A phenylalanine on a helix near the C-terminus of MraZ, a bacterial transcriptional regulator, is the landmark of this binding site. Side chains from two helices of a 74-residue minibinder gather around its ring, while other parts of the binder reach the target's strands and N-terminus. No binding measurements enter this account; every structure and every effect is a prediction.

Target sequence: MFLLGNFQHTLDDKNRIRLPSKLRDQMGDKYVVMPGLNGCIAVYPAEGEQKLLQALQDMDSFDPDQAEWLRSISEYSDLVEPDGQGRFILNKDLMELCHIVKDVRIVGAINKVEIWSEEAYMERRNKQDRSAAAFDERYKNLHKAMSK

Starting binder sequence: SVSEEEFKKYANGAIDMAYILFKEGLLKDEEQAEINYYAAKAVFDIVQAAIESGSQSGREAVKELYEALKEYLQ

Co-folded model of the target and the binder:
């Protein structure tokens, strides 16, 4: 499983959303919907626990922002089954937490799907240095760190 | 368990594949560039977190990431 894609979407009047088929085909019959990092909603396939998901959660336990995120999981998480048209309802309190009203960005994030408010997604995107030069520098630094 | 030597192999392989994925997206169009950038950044973030943690869980995450990337690119 390797979830990729970036899709603009608008929620309907009942706060229902259908994941794009490219993502949905890999997600199974049930989803865990919960607060994600940095103010998004995270959507995980409920079937077939992922070693990657567990390892990522274990790595993040020391970050103070992760501690607040972990507390929010118990308050705002849902297990959902999409309907016959593949739609599921987003929890209203979770939407408020993540500042989601109607326009969203749906992003495949490898082992999960992230749902961002469109505005939050663009704000975060605009603050990122996405140039090839910035990415090349990061690539070289990671290789250097692996060399010690 | 994943040894340090194995971890370095998986980590370097994962970031190499992510780098290629990023560069490939730049050669296509703005939509593909966005998709590939986000994917590559996520790989770099995971590898960086695993390096900083030094934990066995981080090493296993990078191993699984490497194998997922390898399968995806086939």
């Amino acid at each position: 499983m390797f979830l990729l894609g970036n899709f603009q979407h608008t929620l309907d009047d009942k706060n229902r959303i259908r994941l794009p088929s490219k993502l949905r085909d890999q997600m199974g019959d049930k989803y865990v919907v919960m607060p994600g990092l940095n103010g998004c909603i995270a959507v995980y396939p409920a079937e077939g626990e992922q070693k990657l998901l567990q390892a990522l959660q274990d790595m993040d336990s020391f970050d103070p922002d992760q501690a607040e995120w972990l507390r929010s999981i118990s308050e705002y998480s849902d297990l959902v089954e999409p309907d016959g048209q593949g739609r599921f309802i987003l929890n209203k309190d979770l939407m408020e937490l993540c500042h989601i009203v109607k326009d969203v960005r749906i992003v495949g994030a490898i082992n999960k799907v992230e749902i961002w408010s469109e505005e939050a997604y663009m704000e975060r995107r605009n603050k990122q240095d996405r140039s090839a030069a910035a990415f090349d520098e990061r690539y070289k630094n990671l290789h250097k760190a692996m060399s010690k | 368990s994943v040894s340090e030597e194995e971890f370095k192999k998986y980590a370097n392989g994962a970031i190499d594949m992510a780098y290629i994925l990023f560069k490939e997206g730049l050669l296509k169009d703005e939509e593909q560039a966005e998709i590939n950038y986000y994917a590559a950044k996520a790989v770099f973030d995971i590898v960086q977190a695993a390096i900083e943690s030094g934990s066995q869980s981080g090493r296993e995450a990078v191993k699984e990431l490497y194998e997922a990337l390898k399968e995806y690119l086939q």

Each trial mutates the template, meaning the best binder so far, and is compared with it. Mutations are always in the binder.

Trial 1. What follows from changing alanine 18 to glycine in helix 1?

Result: The calculation shows no real preference, and the template stays. Neither residue has a lasting contact with the target, so losing the methyl group takes nothing from the interface.

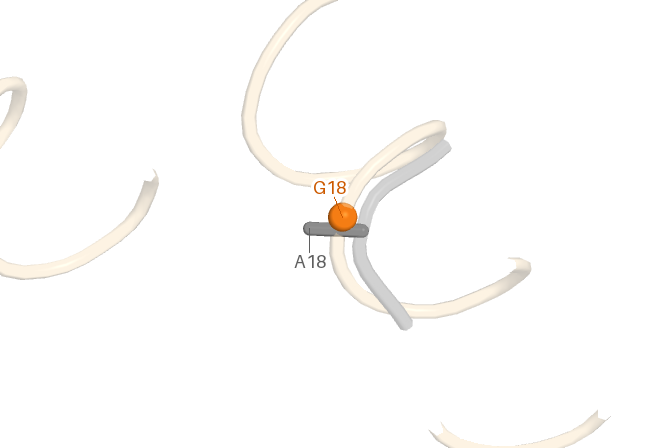
Alanine 18 to glycine, with no target residue near enough to draw; in the close-ups, old side chains are gray, new ones orange and target residues blue. In every panel, a dashed line is a polar contact in that particular model; the text goes by what most predictions agree on, which may be fewer bonds.

Trial 2. How does the binder fare with phenylalanine 22 to leucine in helix 1 and alanine 40 to aspartate in helix 2?

Result: The pair is disfavored by the calculation. Leu22 still meets the target's Phe135 but no longer Ala132. Position 40 trades packing on Phe135 for a salt bridge to target Arg138, and the binder's Phe44 also loses Phe135. Poorer nonpolar cover of that ring may be the cost, though neither mutation is tested alone.

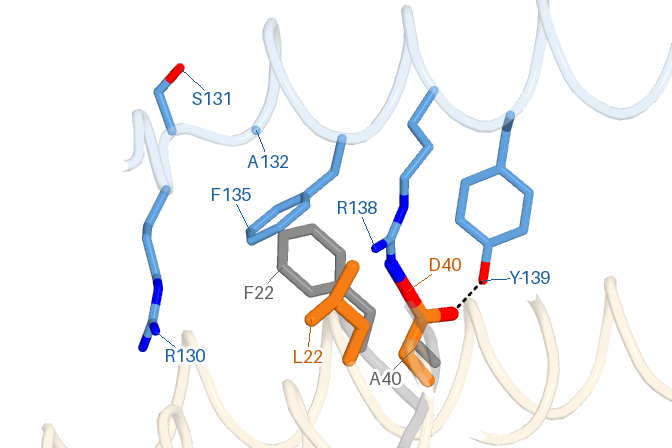
Phenylalanine 22 to leucine and alanine 40 to aspartate, beside target Ala132, Phe135 and Arg138.

Trial 3. What about tyrosine 19 to lysine in helix 1, with serine 55 to threonine in the loop after helix 2?

Result: The modelled interface improves, and this becomes the template. Lys19 keeps the tyrosine's packing on target Phe135 and Tyr139 but drops its contacts with Asp136, including a hydrogen bond. Ser55 only grazed target Met59, and Thr55 has no stable partner here. Elsewhere, binder Tyr38 gains packing on target Tyr121, while binder Lys23 loses its salt bridge to Asp136. A positive charge near Asp136 may help, but the contacts neither explain the gain nor assign it to one mutation.

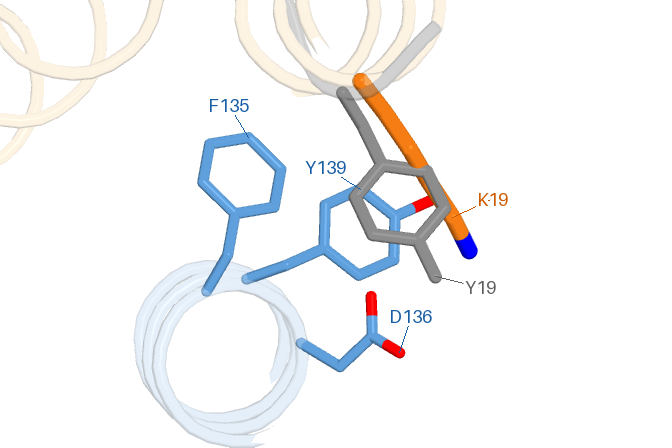
Tyrosine 19 to lysine, beside target Phe135, Asp136 and Tyr139.

Trial 4. How do alanine 11 to tryptophan in helix 1 and glutamate 34 to tryptophan in helix 2 compare with the template?

Result: They score below it. Trp11 lies against target Met146, as alanine did. Trp34 rests on target Arg125, Gln128 and Arg130, but gives up the glutamate's salt bridges to the arginines and its hydrogen bond to Tyr121. Binder Tyr38 also loses its hold on target Val107 and Glu114. Bulk seems a poor substitute for charge here, although Trp11 may share the blame.

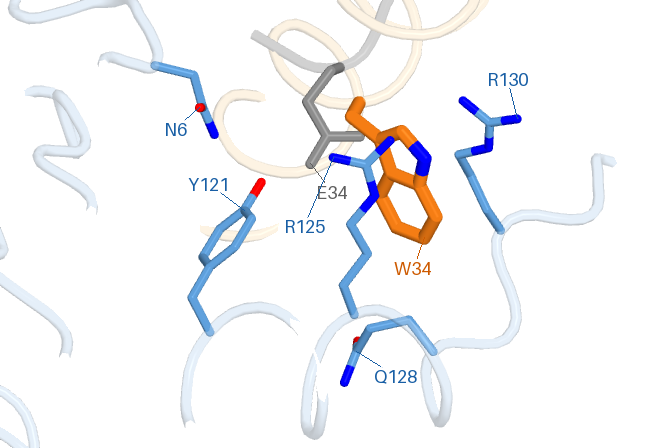
Glutamate 34 to tryptophan, beside target Tyr121, Arg125, Gln128 and Arg130.

Trial 5. What does glutamine 48 to glutamate do in helix 2?

Result: Predicted affinity is essentially unchanged, so Gln48 stays. Its hydrogen bond to target Arg138 becomes a salt bridge, and packing on Leu142 persists. The binder's Asp45 already pairs with that arginine, so more negative charge may add little.

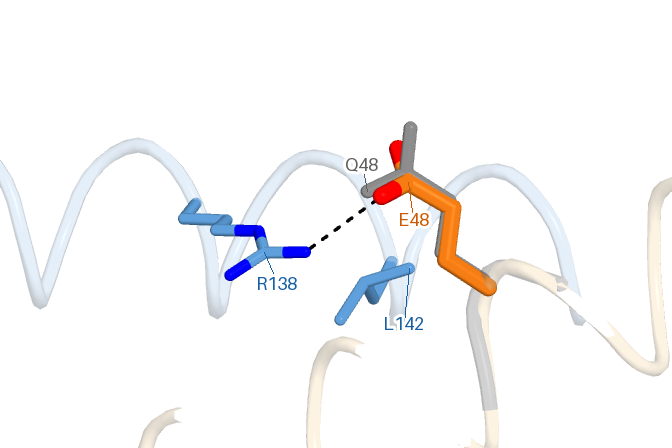
Glutamine 48 to glutamate, beside target Arg138 and Leu142.

Trial 6. What happens with tyrosine 37 to valine, also in helix 2?

Result: The variant scores level with the template and is not kept. Tyrosine lay against target Arg130, which valine only brushes, and binder Lys41 picks up a hydrogen bond to target Gln128. The ring appears dispensable.

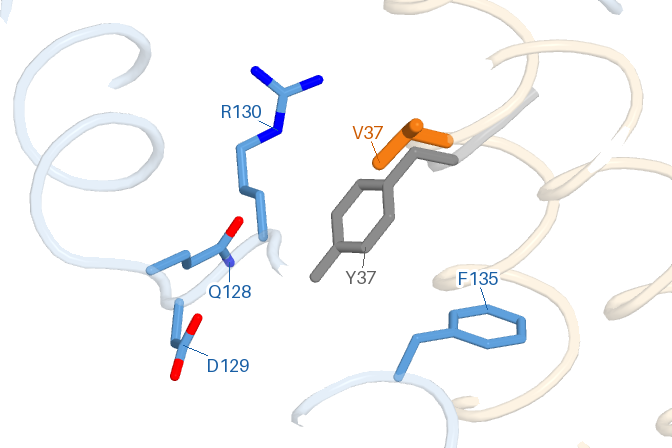
Tyrosine 37 to valine, beside target Gln128 and Arg130.

Trial 7. What if lysine 19 to tyrosine in helix 1 accompanies phenylalanine 44 to aspartate in helix 2?

Result: The combination is predicted to destabilize the complex. Tyr19 recovers its original contacts with target Asp136. Phe44 nestled among target Phe135, Arg138, Tyr139 and Leu142; aspartate forms a salt bridge to the arginine but loses both aromatic neighbors. A charge probably suits this largely hydrophobic patch poorly, though undoing Lys19 may also contribute.

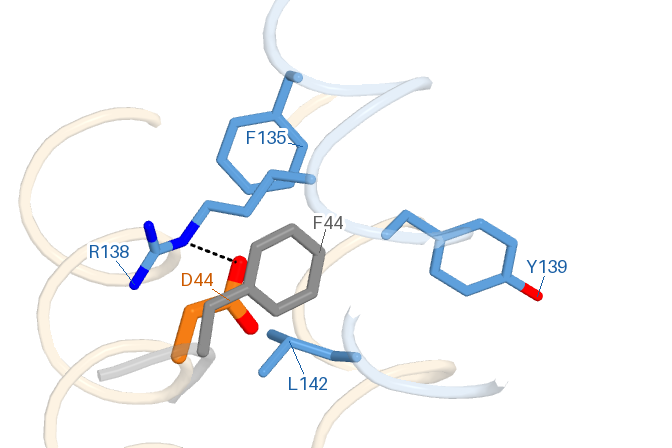
Phenylalanine 44 to aspartate, beside target Phe135, Arg138, Tyr139 and Leu142.

Trial 8. What comes of glutamate 34 to aspartate in helix 2, with serine 57 to alanine in helix 3?

Result: The modelled interface holds steady, as does the template. The shorter Asp34 loses the hydrogen bond to target Tyr121 but still pairs with Arg125 and Arg130, suggesting that charge matters more than reach. Position 57 shifts from target Asp58 to Ala55.

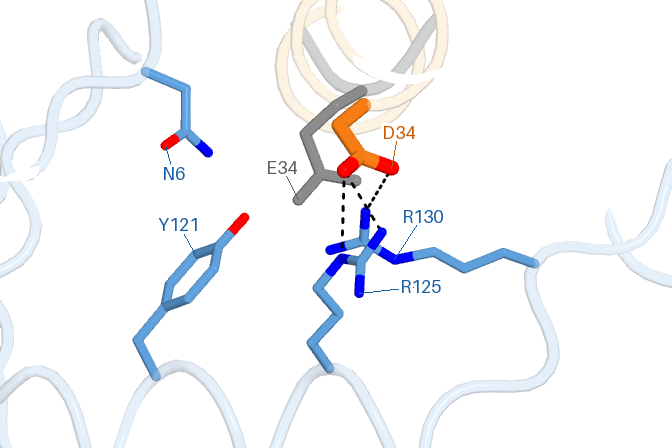
Glutamate 34 to aspartate, beside target Tyr121, Arg125 and Arg130.

Trial 9. How does the complex respond to phenylalanine 22 to alanine in helix 1 and phenylalanine 44 to methionine in helix 2?

Result: Predicted affinity decreases. Ala22 keeps target Phe135 but loses Ala132, while Met44 touches the same residues as the ring it replaces. Smaller or more flexible side chains may fit around Phe135 less snugly, but the two effects cannot be separated.

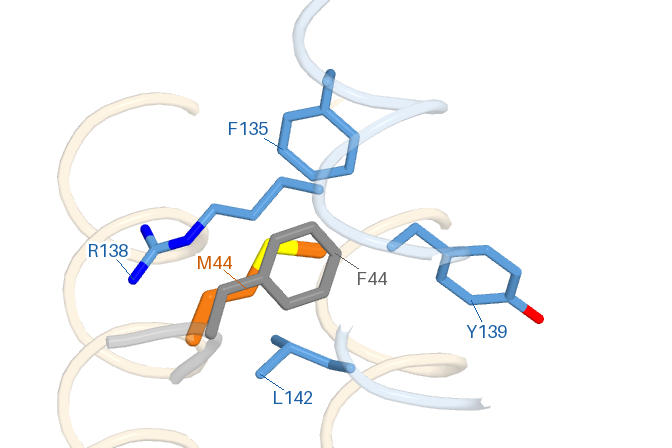
Phenylalanine 44 to methionine, beside target Phe135, Arg138, Tyr139 and Leu142.

Trial 10. What is the effect of glutamate 34 to aspartate with tyrosine 38 to asparagine, a turn apart in helix 2?

Result: The calculation rates them about even with the template, which stays. Asp34 preserves the glutamate's contacts and adds a hydrogen bond to target Asn6. Asn38 still touches target Val107 and hydrogen-bonds to Tyr121 instead of Glu114. The new polar contacts may offset the missing ring.

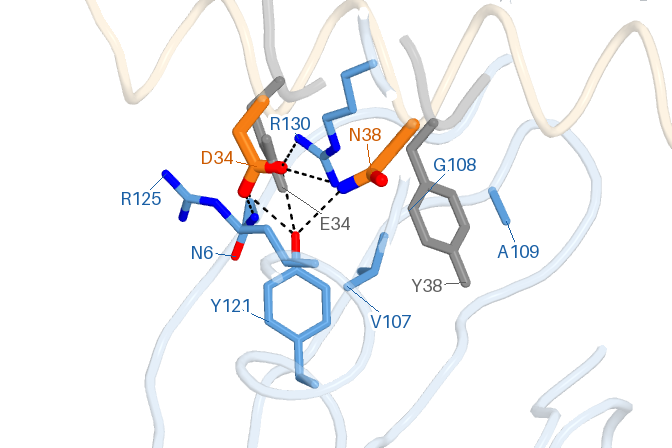
Glutamate 34 to aspartate and tyrosine 38 to asparagine, beside target Asn6, Val107, Tyr121, Arg125 and Arg130.

Trial 11. What does tyrosine 72 to isoleucine do at the end of helix 3?

Result: The modelled interface deteriorates. Tyrosine spans Phe2 and Leu4 at the target's N-terminus, whereas isoleucine reaches only Phe2. This hydrophobic patch seems to need a broad side chain.

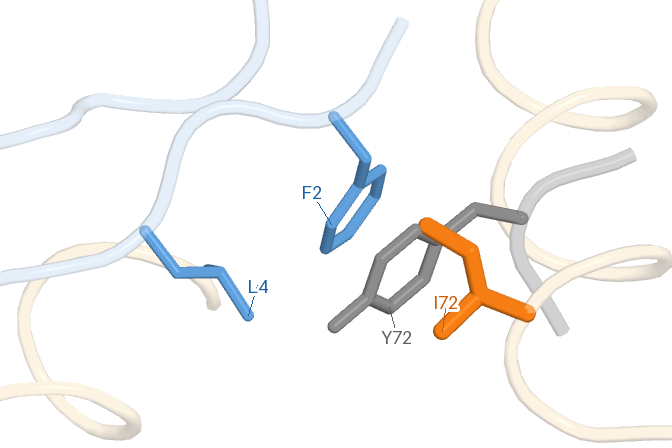
Tyrosine 72 to isoleucine, beside target Phe2 and Leu4.

Trial 12. And isoleucine 35 to methionine, in helix 2?

Result: It scores far below the template. Both side chains sit against target Leu4 and Gly5, so the contacts do not explain the drop. Perhaps the stiffer, branched isoleucine fits the backbone there more closely.

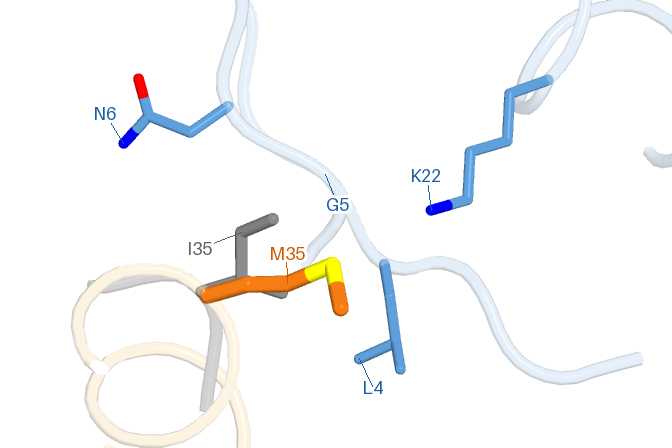
Isoleucine 35 to methionine, beside target Leu4, Gly5 and Asn6.

Trial 13. How does tyrosine 38 to phenylalanine fare in helix 2?

Result: The calculation disfavors it. The ring still meets target Val107 and Tyr121, but without the hydroxyl it loses Glu114, both hydrogen bond and packing. Together with the tolerated asparagine in trial 10, this suggests that position 38 benefits from a hydrogen-bonding group.

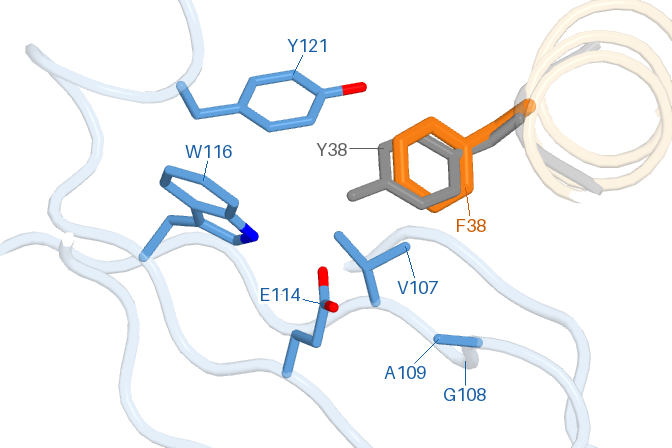
Tyrosine 38 to phenylalanine, beside target Val107, Glu114 and Tyr121.

Trial 14. What follows from aspartate 45 to alanine in helix 2, with tyrosine 72 to aspartate in helix 3?

Result: Predicted affinity decreases sharply. Target Arg138 loses its salt bridge to position 45 and its hydrogen bond to binder Gln48. Asp72 loses target Leu4 and scarcely reaches Phe2. The latter echoes trial 11, but the share due to Ala45 is unknown.

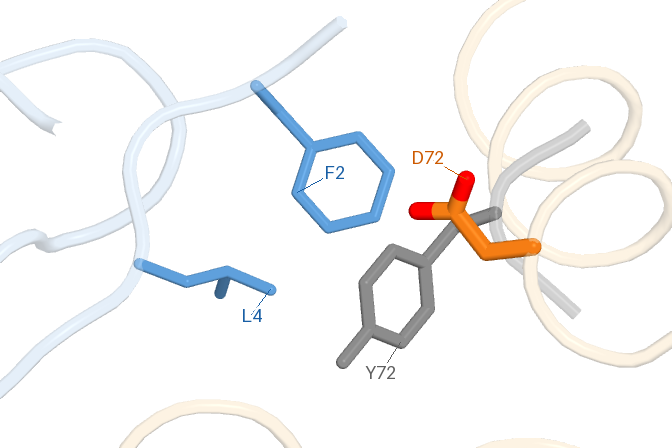
Tyrosine 72 to aspartate, beside target Phe2 and Leu4.

Trial 15. What happens with alanine 42 to glutamate, midway along helix 2?

Result: The mutation is strongly favored by the calculation and enters the template. Alanine touched only target Ile110. Glutamate keeps that contact, adds packing on Ala109 and forms a salt bridge with Lys112. These gains apparently outweigh the nearby negative charge of target Glu114.

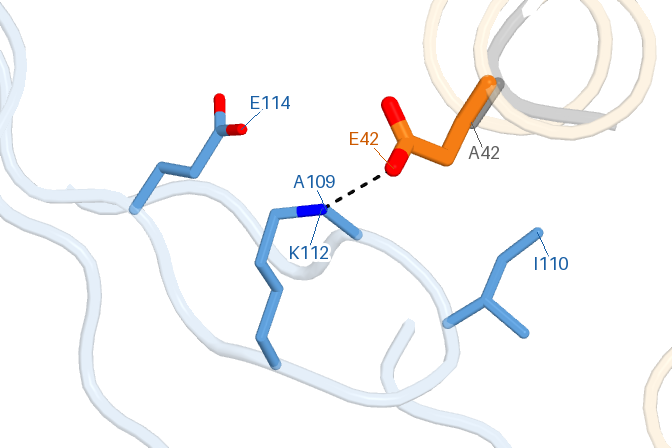
Alanine 42 to glutamate, beside target Ala109, Ile110, Lys112 and Glu114.

Trial 16. What about asparagine 12 to glutamine in helix 1, with tyrosine 37 to asparagine in helix 2?

Result: Predicted affinity hardly moves, and neither is kept. Position 12 swaps packing on target Met146 for a hydrogen bond to His143. Asn37 only skims target Arg130 and Phe135, again suggesting that the tyrosine contributes little.

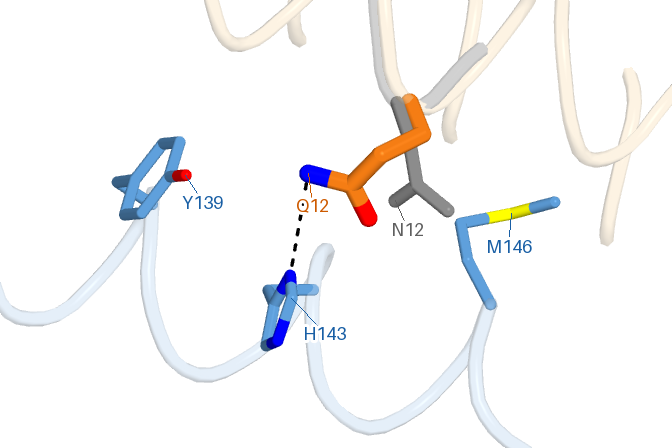
Asparagine 12 to glutamine, beside target Tyr139, His143 and Met146.

Trial 17. How do isoleucine 35 to lysine and tyrosine 37 to glutamine fare together in helix 2?

Result: They are predicted to destabilize the complex severely. Gln37 replaces packing on target Arg130 with a hydrogen bond, while Lys35 loses Leu4 and Gly5 and finds no lasting partner. Binder Glu34 also loses its hydrogen bond to target Tyr121. Since position 37 tolerated other changes and position 35 did not, the lysine is the likelier cause.

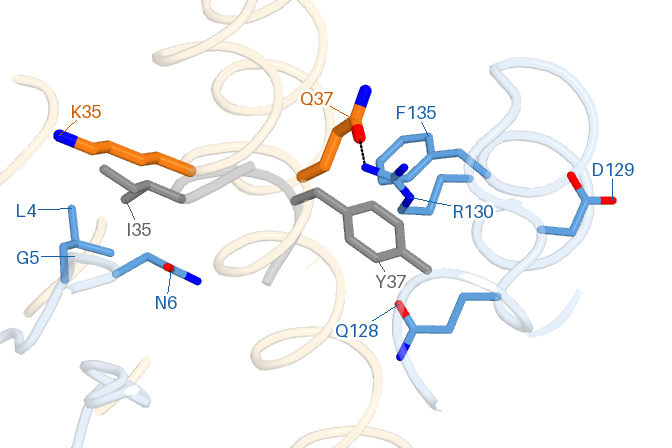
Isoleucine 35 to lysine and tyrosine 37 to glutamine, beside target Leu4, Gly5 and Arg130.

Trial 18. What comes of phenylalanine 44 to tyrosine in helix 2, with leucine 69 to methionine in helix 3?

Result: The pair scores on a par with the template, which stays. Tyr44 retains target Phe135, Arg138, Tyr139 and Leu142, and Met69 still rests on Phe2. Either aromatic ring seems acceptable at position 44.

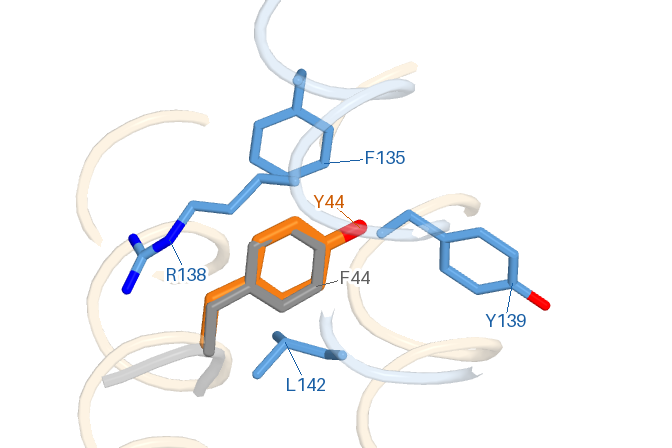
Phenylalanine 44 to tyrosine, beside target Phe135, Arg138, Tyr139 and Leu142.

The best design comes from trial 15 and carries tyrosine 19 to lysine, alanine 42 to glutamate and serine 55 to threonine. It scores far above the start, with a confidently predicted interface in which Lys19 forms a salt bridge to target Asp136 and Thr55 rests on target Asp58.

Final binder sequence: SVSEEEFKKYANGAIDMAKILFKEGLLKDEEQAEINYYAAKEVFDIVQAAIESGTQSGREAVKELYEALKEYLQ

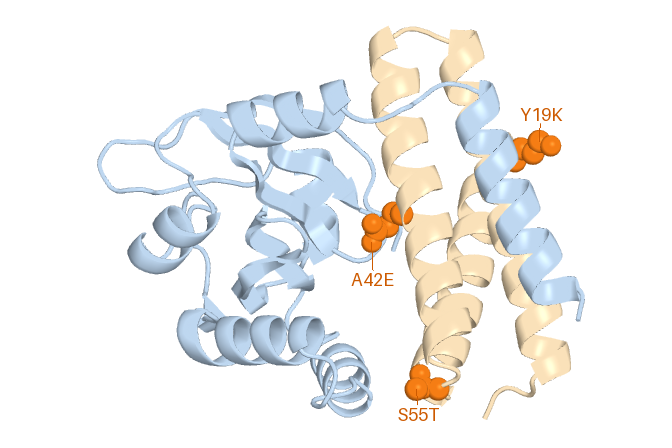
The final complex, with the target pale blue, the binder pale orange and side chains that differ from the start as orange spheres.

Against this target, the single mutations say most clearly what the predictions favor: glutamate at binder position 42 facing Lys112, isoleucine at 35 against Leu4 and Gly5, a broad ring at 72 over Phe2 and Leu4, and a hydrogen-bonding side chain at 38 near Glu114 and Tyr121. Paired mutations point more tentatively to aromatic rings at 22 and 44 around Phe135, an acid at 34 for Arg125 and Arg130, Asp45 for Arg138, and Lys19 with Thr55. Binder positions 12, 18, 37, 48, 57 and 69 accept the changes tried. The predictions argue against long, flexible replacements for Ile35, against shrinking Tyr72 or stripping the hydroxyl from Tyr38, and against trading packing on the target's Phe135 for a salt bridge to Arg138.